Biochemist: The target is the bacterial small ribosomal subunit protein bS16: MLRIRLRRMGSNHKPYYRIVVSDSRRTPSGSFVDAIGTYDPRKDPARVNLDVEKALDWMRKGAHPSETVRSLIGKARAAQPGPSVGTLAQAAPVGTAPEQPDPPVEAAT

The starting design is an antibody Fv: VH: EVQLEESGGGLVTPGGSLRLSCAASGYTDDFEIMSWVRQTPEKRLEWVAFIITGISFTSYPDTVKGRFTISRDDAKNTLYLQMSSLQSEDTAMYYCTRPHGPAMEYWGRGTTLTVSS VL: QAVVTQESALTTSPGETVTLTCRSSTGALTTDDNVNWVQEKPDHLFTGLIGAIDNRVAGVPVRFSGSLIGGKAALTITGAQTEDEAIYFCALLLSYSVVFGGGTKLTVL

How does it sit?

Structural biologist: Mostly against the target's helices. With each chain numbered sequentially, heavy-chain CDR-H1 and CDR-H2 cover target L56, M59, H64, P65, R70 and R77, while light-chain CDR-L3 lies along target E53, D57 and R60. Both chains meet at target R60 and K61. All the structures and binding effects here are computed, not measured.

Biochemist: Light-chain N34, in CDR-L1, hydrogen-bonds to the backbone of target R60. What is the expected outcome of N34E?

Structural biologist: Probably much weaker binding, with no reliable pose. Asparagine can donate a hydrogen bond to a backbone carbonyl and glutamate cannot, which may explain it. The starting design remains our template, the best so far.

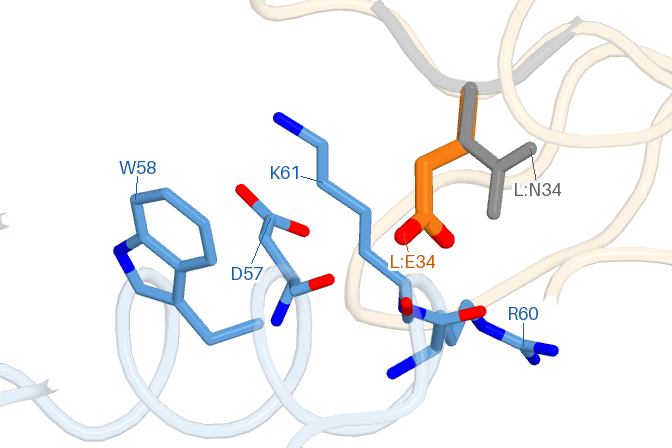
Light-chain N34E laid onto the earlier pose near target D57, W58, R60 and K61, with the old side chain gray, the new one orange and target residues blue. The close-ups each come from a single predicted structure, whose polar contacts are dashed; only those that persist from model to model count as bonds in the text.

Biochemist: The next trial combines heavy-chain F31W and I33F with light-chain S95D. F31 packs against target M59, H64, P65 and R70, I33 against M59 and R60, and S95 touches L56 and hydrogen-bonds to E53 and D57. If built, would this beat the template?

Structural biologist: Probably not; it would fall far short. No convincing pose emerges. Larger rings may crowd the interface, and aspartate would face acidic target residues, but the effects cannot be separated.

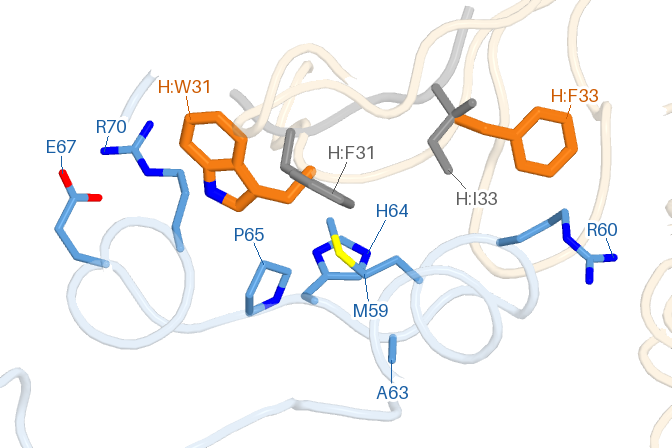
Heavy-chain F31W and I33F with target M59, R60, A63, H64, P65, E67 and R70.

Biochemist: Heavy-chain F57, in CDR-H2, rests on target L56 and R77. Does F57A strengthen predicted binding?

Structural biologist: No, it gets much weaker, and the pose becomes uncertain. A methyl group presumably cannot cover the leucine and the arginine's long side chain as the ring does.

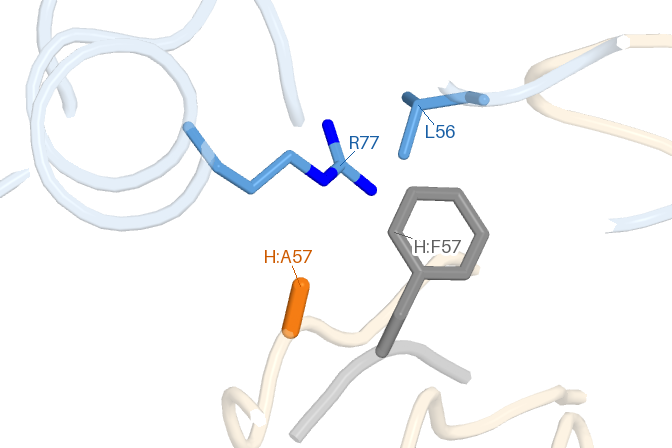
Heavy-chain F57A with target L56 and R77.

Biochemist: Light-chain S95 lies against target E53 and L56, hydrogen-bonding to D57 and the E53 backbone. What should we expect from S95T?

Structural biologist: Probably improved binding, so it enters the template. Threonine packs against target E53, L56 and D57, keeping only the side-chain bond to D57, while light-chain Y96 gains a hydrogen bond to E53. The added methyl may seat the loop more snugly.

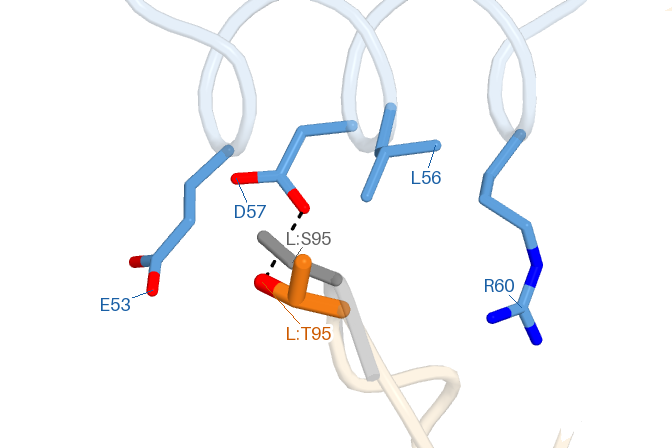
Light-chain S95T with target E53, L56, D57 and R60.

Biochemist: Now heavy-chain S56G, F57S and T58P together. F57 packs against target L56, R77 and G86, while S56 grazes R77 and L88 to Q90, and T58 grazes G86 and T87. Would that variant outdo the template?

Structural biologist: Probably not; it would trail badly. The pose shifts, S57 retains only target R77, and its neighbours make just glancing contacts. Elsewhere, heavy-chain F31 loses target H64, heavy-chain I33 loses M59, and light-chain Y96 loses its bond to E53. Removing the ring is a plausible cause, given F57A, though the other mutations may contribute.

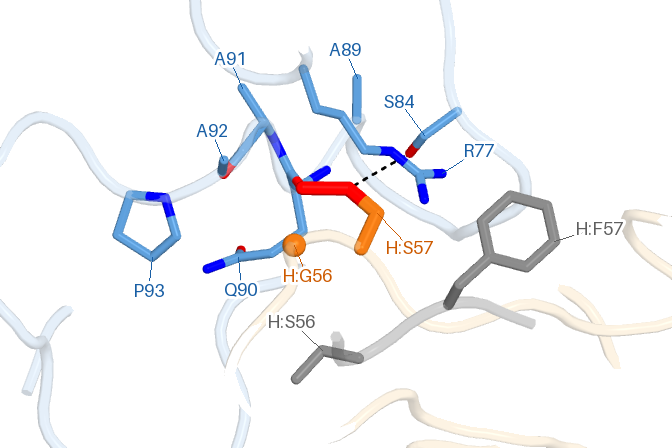
Heavy-chain F57S and S56G with target R77, S84 and A89 to P93.

Biochemist: Heavy-chain I52 only brushes target L56. Does I52L tighten modelled binding?

Structural biologist: No, it weakens, so I52 stays. Leucine does pack against target M59, and the contacts don't explain the loss.

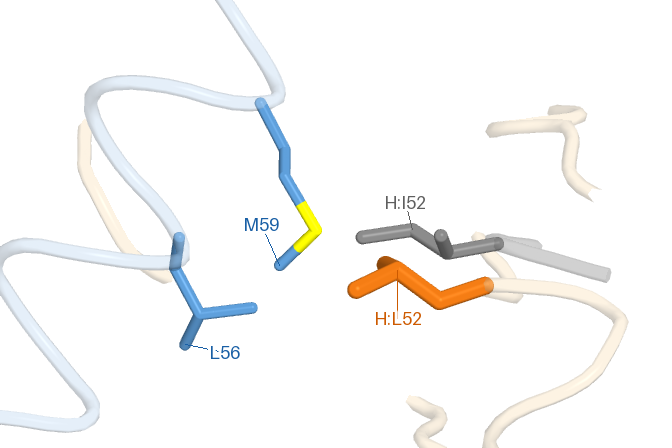
Heavy-chain I52L with target L56 and M59.

Biochemist: Light-chain V98, in CDR-L3, has a faint contact with target R60. What is the expected result of V98P?

Structural biologist: Probably a large loss of binding, with no dependable pose. Proline removes a backbone NH and restricts the chain, which could distort the loop beside target R60.

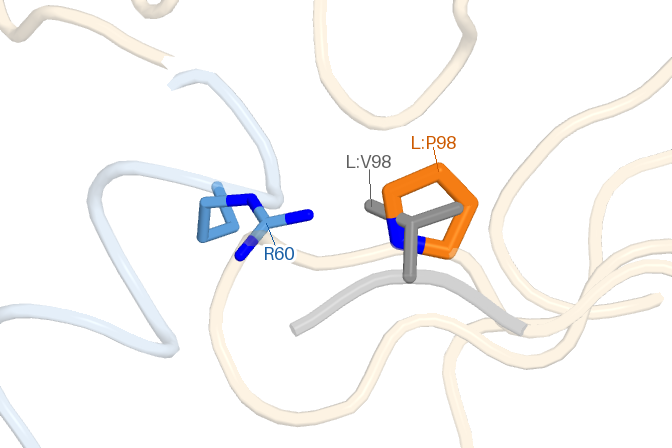
Light-chain V98P laid onto the earlier pose beside target R60.

Biochemist: Heavy-chain S56 skims target R77 and L88 to Q90. Would an S56N variant beat the template?

Structural biologist: Probably not; they'd be even. Asparagine merely skims target R77, so it seems to add little, and serine stays.

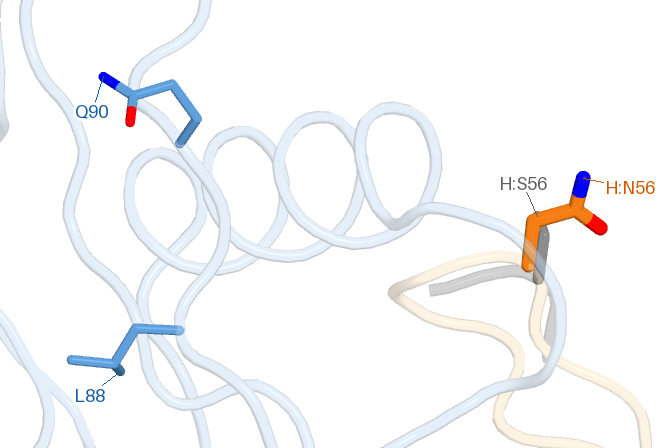
Heavy-chain S56N with target L88 and Q90.

Biochemist: Light-chain Y96 hydrogen-bonds to target E53 and packs against E53, L56 and V85. Does Y96F strengthen predicted binding?

Structural biologist: No, it gets weaker. The ring still meets target E53 and L56, but the hydrogen bond and V85 contact disappear. This suggests that E53 prefers a polar partner, and we keep tyrosine.

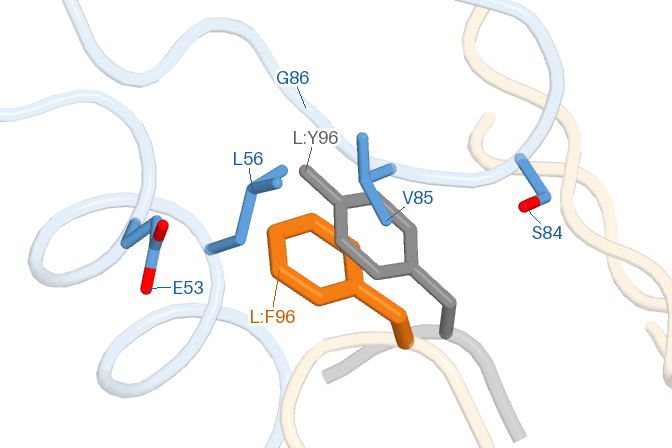
Light-chain Y96F with target E53, L56, S84, V85 and G86.

Biochemist: Heavy-chain G101, in CDR-H3, lightly touches target R60, K61 and G62. What is the outlook for G101N?

Structural biologist: Probably diminished binding, so glycine stays. Asparagine packs against target G62, but the loop may need glycine's small size or backbone freedom.

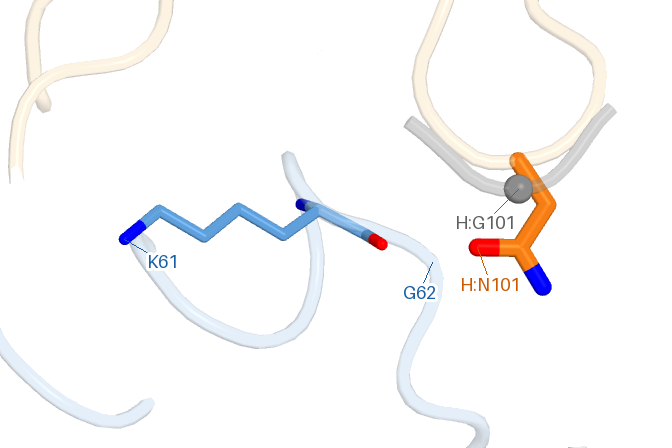
Heavy-chain G101N with target K61 and G62.

Biochemist: Heavy-chain G54 just reaches target R70. If G54A were made, would it surpass the template?

Structural biologist: Probably not; they'd be about level, and the template stands. Alanine packs against target R70 while heavy-chain F31 loses that contact, so the changes may cancel.

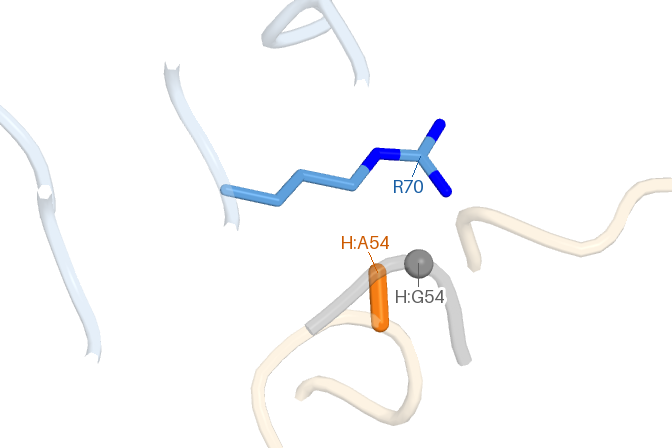
Heavy-chain G54A with target R70.

Biochemist: Back to heavy-chain S56, with its light contacts at target R77 and L88 to Q90. Does S56K improve computed binding?

Structural biologist: No, it stays about the same, and we keep serine. The pose shifts, but lysine only grazes target R77. Together with S56N, that suggests a tolerant position at the rim.

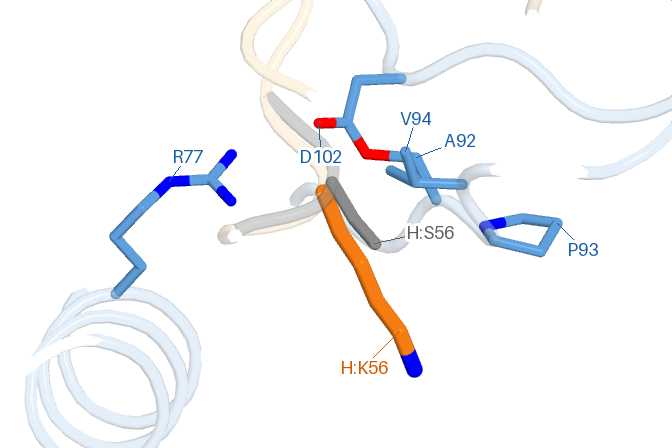
Heavy-chain S56K, with the old binder laid onto the new pose, near target R77, A92, P93, V94 and D102.

Biochemist: And light-chain V98 again, brushing target R60. What do you expect from V98T?

Structural biologist: Probably stronger binding, and it joins the template. Threonine hydrogen-bonds to target R60. The pose shifts, with heavy-chain P102 losing its packing against target K61 and light-chain T95 its packing against E53. The likely advantage is a hydroxyl for the arginine in a valine-like shape, without proline's backbone constraint.

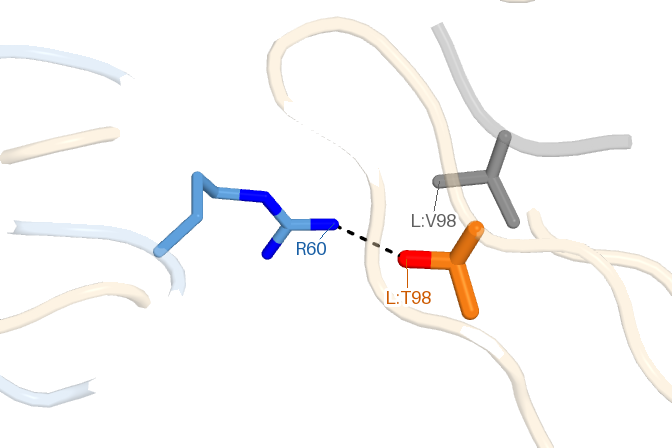
Light-chain V98T with target R60.

Biochemist: Next come heavy-chain P99H and light-chain T95A and Y96R together. P99 has no steady target contact, T95 packs against target L56 and D57 and hydrogen-bonds to D57, and Y96 now just packs against E53 and L56. Would this variant beat the template?

Structural biologist: Most likely, yes, and all three are carried forward. R96 keeps that packing and forms a salt bridge with target E53. A95 keeps its packing without the hydrogen bond, and H99 brushes target R60. As the pose shifts, heavy-chain P102 regains target K61, heavy-chain D29 loses its hydrogen bond to H64, and heavy-chain I33 loses M59. The salt bridge is an appealing explanation, but no mutation is tested alone.

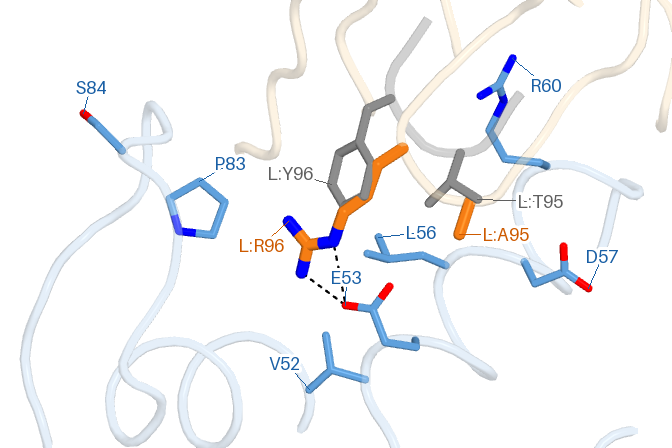
Light-chain Y96R and T95A with target V52, E53, L56, D57, R60, P83 and S84.

Biochemist: Heavy-chain D29, in CDR-H1, now only grazes target H64. Does D29G strengthen predicted binding?

Structural biologist: No, it is roughly unchanged, so D29 stays. The pose shifts and glycine makes no steady contact, suggesting that the aspartate contributes little in this template.

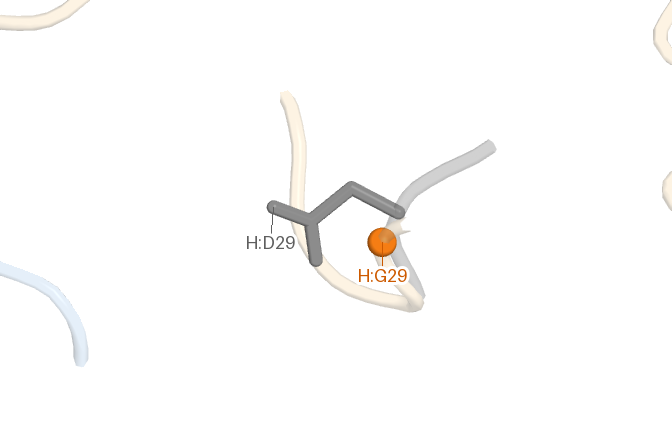
Heavy-chain D29G, with the old binder laid onto the new pose and no target residue close enough to draw.

Biochemist: Light-chain D32 hydrogen-bonds through its backbone to target K61. What is the expected effect of D32Y?

Structural biologist: Probably reduced binding, so we keep D32. The pose shifts, and tyrosine packs against target L2, V33 and W58 without the K61 bond. The new packing apparently fails to make up for that bond, or for the lost negative charge near the lysine.

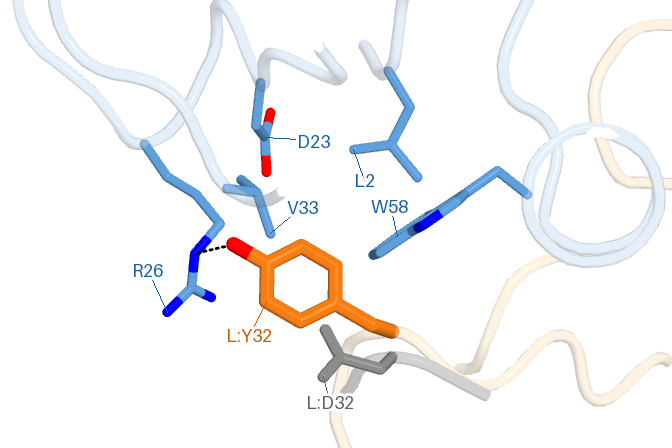
Light-chain D32Y, with the old binder laid onto the new pose, near target L2, D23, R26, V33 and W58.

Biochemist: Heavy-chain I55 packs against target M59 and R70, and its backbone hydrogen-bonds to R77. Would I55Y come out ahead of the template?

Structural biologist: Probably not; it would fall far behind. Tyrosine meets target R70 and I73, giving up M59 and the R77 bond, and heavy-chain F31 loses R70. Isoleucine's nonpolar, branched shape seems to fit this spot better.

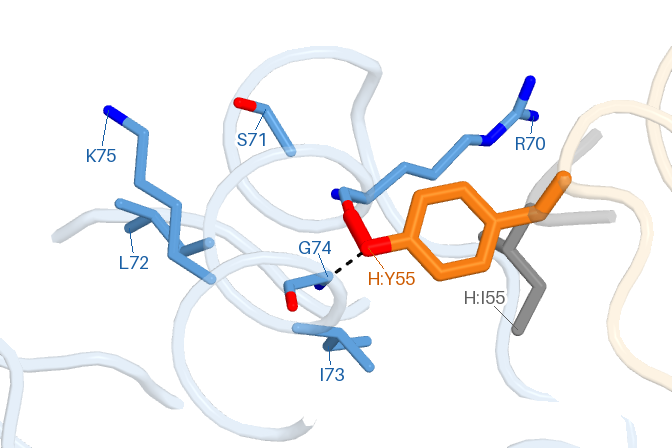
Heavy-chain I55Y, with the old binder laid onto the new pose, near target R70 to K75.

Biochemist: Take heavy-chain F31Q, I55T and P102T together. F31 covers target M59, H64, P65 and R70, I55 holds M59, R70 and R77, and P102 packs against K61. Does that strengthen modelled binding?

Structural biologist: No, it gets much weaker, and the template stands. Q31 only brushes target H64, P65 and R70, T55 meets R70 and I73 without the R77 bond, and T102 keeps K61. Heavy-chain I52 picks up target M59, and heavy-chain D30 no longer sits near the like-charged E67. Lost hydrophobic packing probably outweighs those gains, though no single mutation can be blamed.

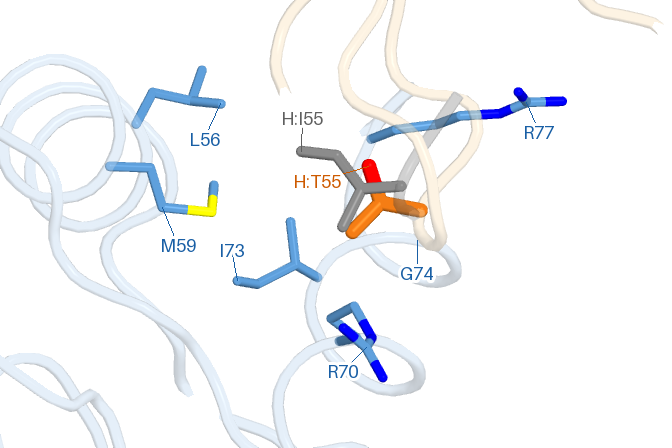
Heavy-chain I55T with target L56, M59, R70, I73, G74 and R77.

Biochemist: Which design is best overall?

Structural biologist: The one with heavy-chain P99H and light-chain S95A, Y96R and V98T relative to the start. It is predicted to bind far better than the starting design, with a confidently modelled interface. Its sequences are: VH: EVQLEESGGGLVTPGGSLRLSCAASGYTDDFEIMSWVRQTPEKRLEWVAFIITGISFTSYPDTVKGRFTISRDDAKNTLYLQMSSLQSEDTAMYYCTRHHGPAMEYWGRGTTLTVSS VL: QAVVTQESALTTSPGETVTLTCRSSTGALTTDDNVNWVQEKPDHLFTGLIGAIDNRVAGVPVRFSGSLIGGKAALTITGAQTEDEAIYFCALLLARSTVFGGGTKLTVL

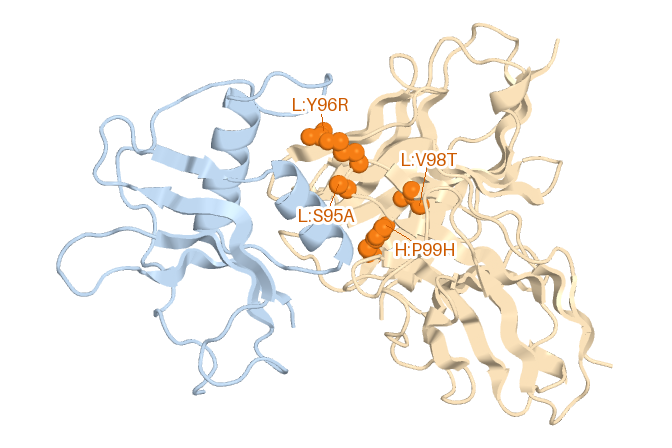
The whole final complex, with the target pale blue, the binder pale orange and side chains that differ from the start as orange spheres.

Biochemist: So what does this target want from a binder?

Structural biologist: The predictions favor hydrophobic cover from the heavy chain: an aromatic ring at 57 against target L56 and R77, and isoleucine at 55 against M59 and R70. Heavy-chain F31 extends that cover to target H64 and P65, though it is only changed in combinations, and heavy-chain D30 forms a salt bridge with R70.

They also favor surrounding target R60, with packing from heavy-chain I33 and F50 and light-chain L93, and hydrogen bonds from light-chain N34, T98 and the backbones of L94 and S97. Light-chain D32 and heavy-chain P102 hold target K61. Along target E53, L56 and D57, the preference appears to be a small, uncharged residue at light-chain 95 and a hydrogen-bond donor or positive charge at 96.

Heavy-chain 29, 54 and 56 tolerate the single mutations tried, with no predicted gain. The predictions argue against shrinking heavy-chain F57, or placing leucine at heavy-chain 52, tyrosine at 55 or asparagine at 101. In the light chain, they argue against tyrosine at 32, glutamate at 34, phenylalanine at 96 and proline at 98.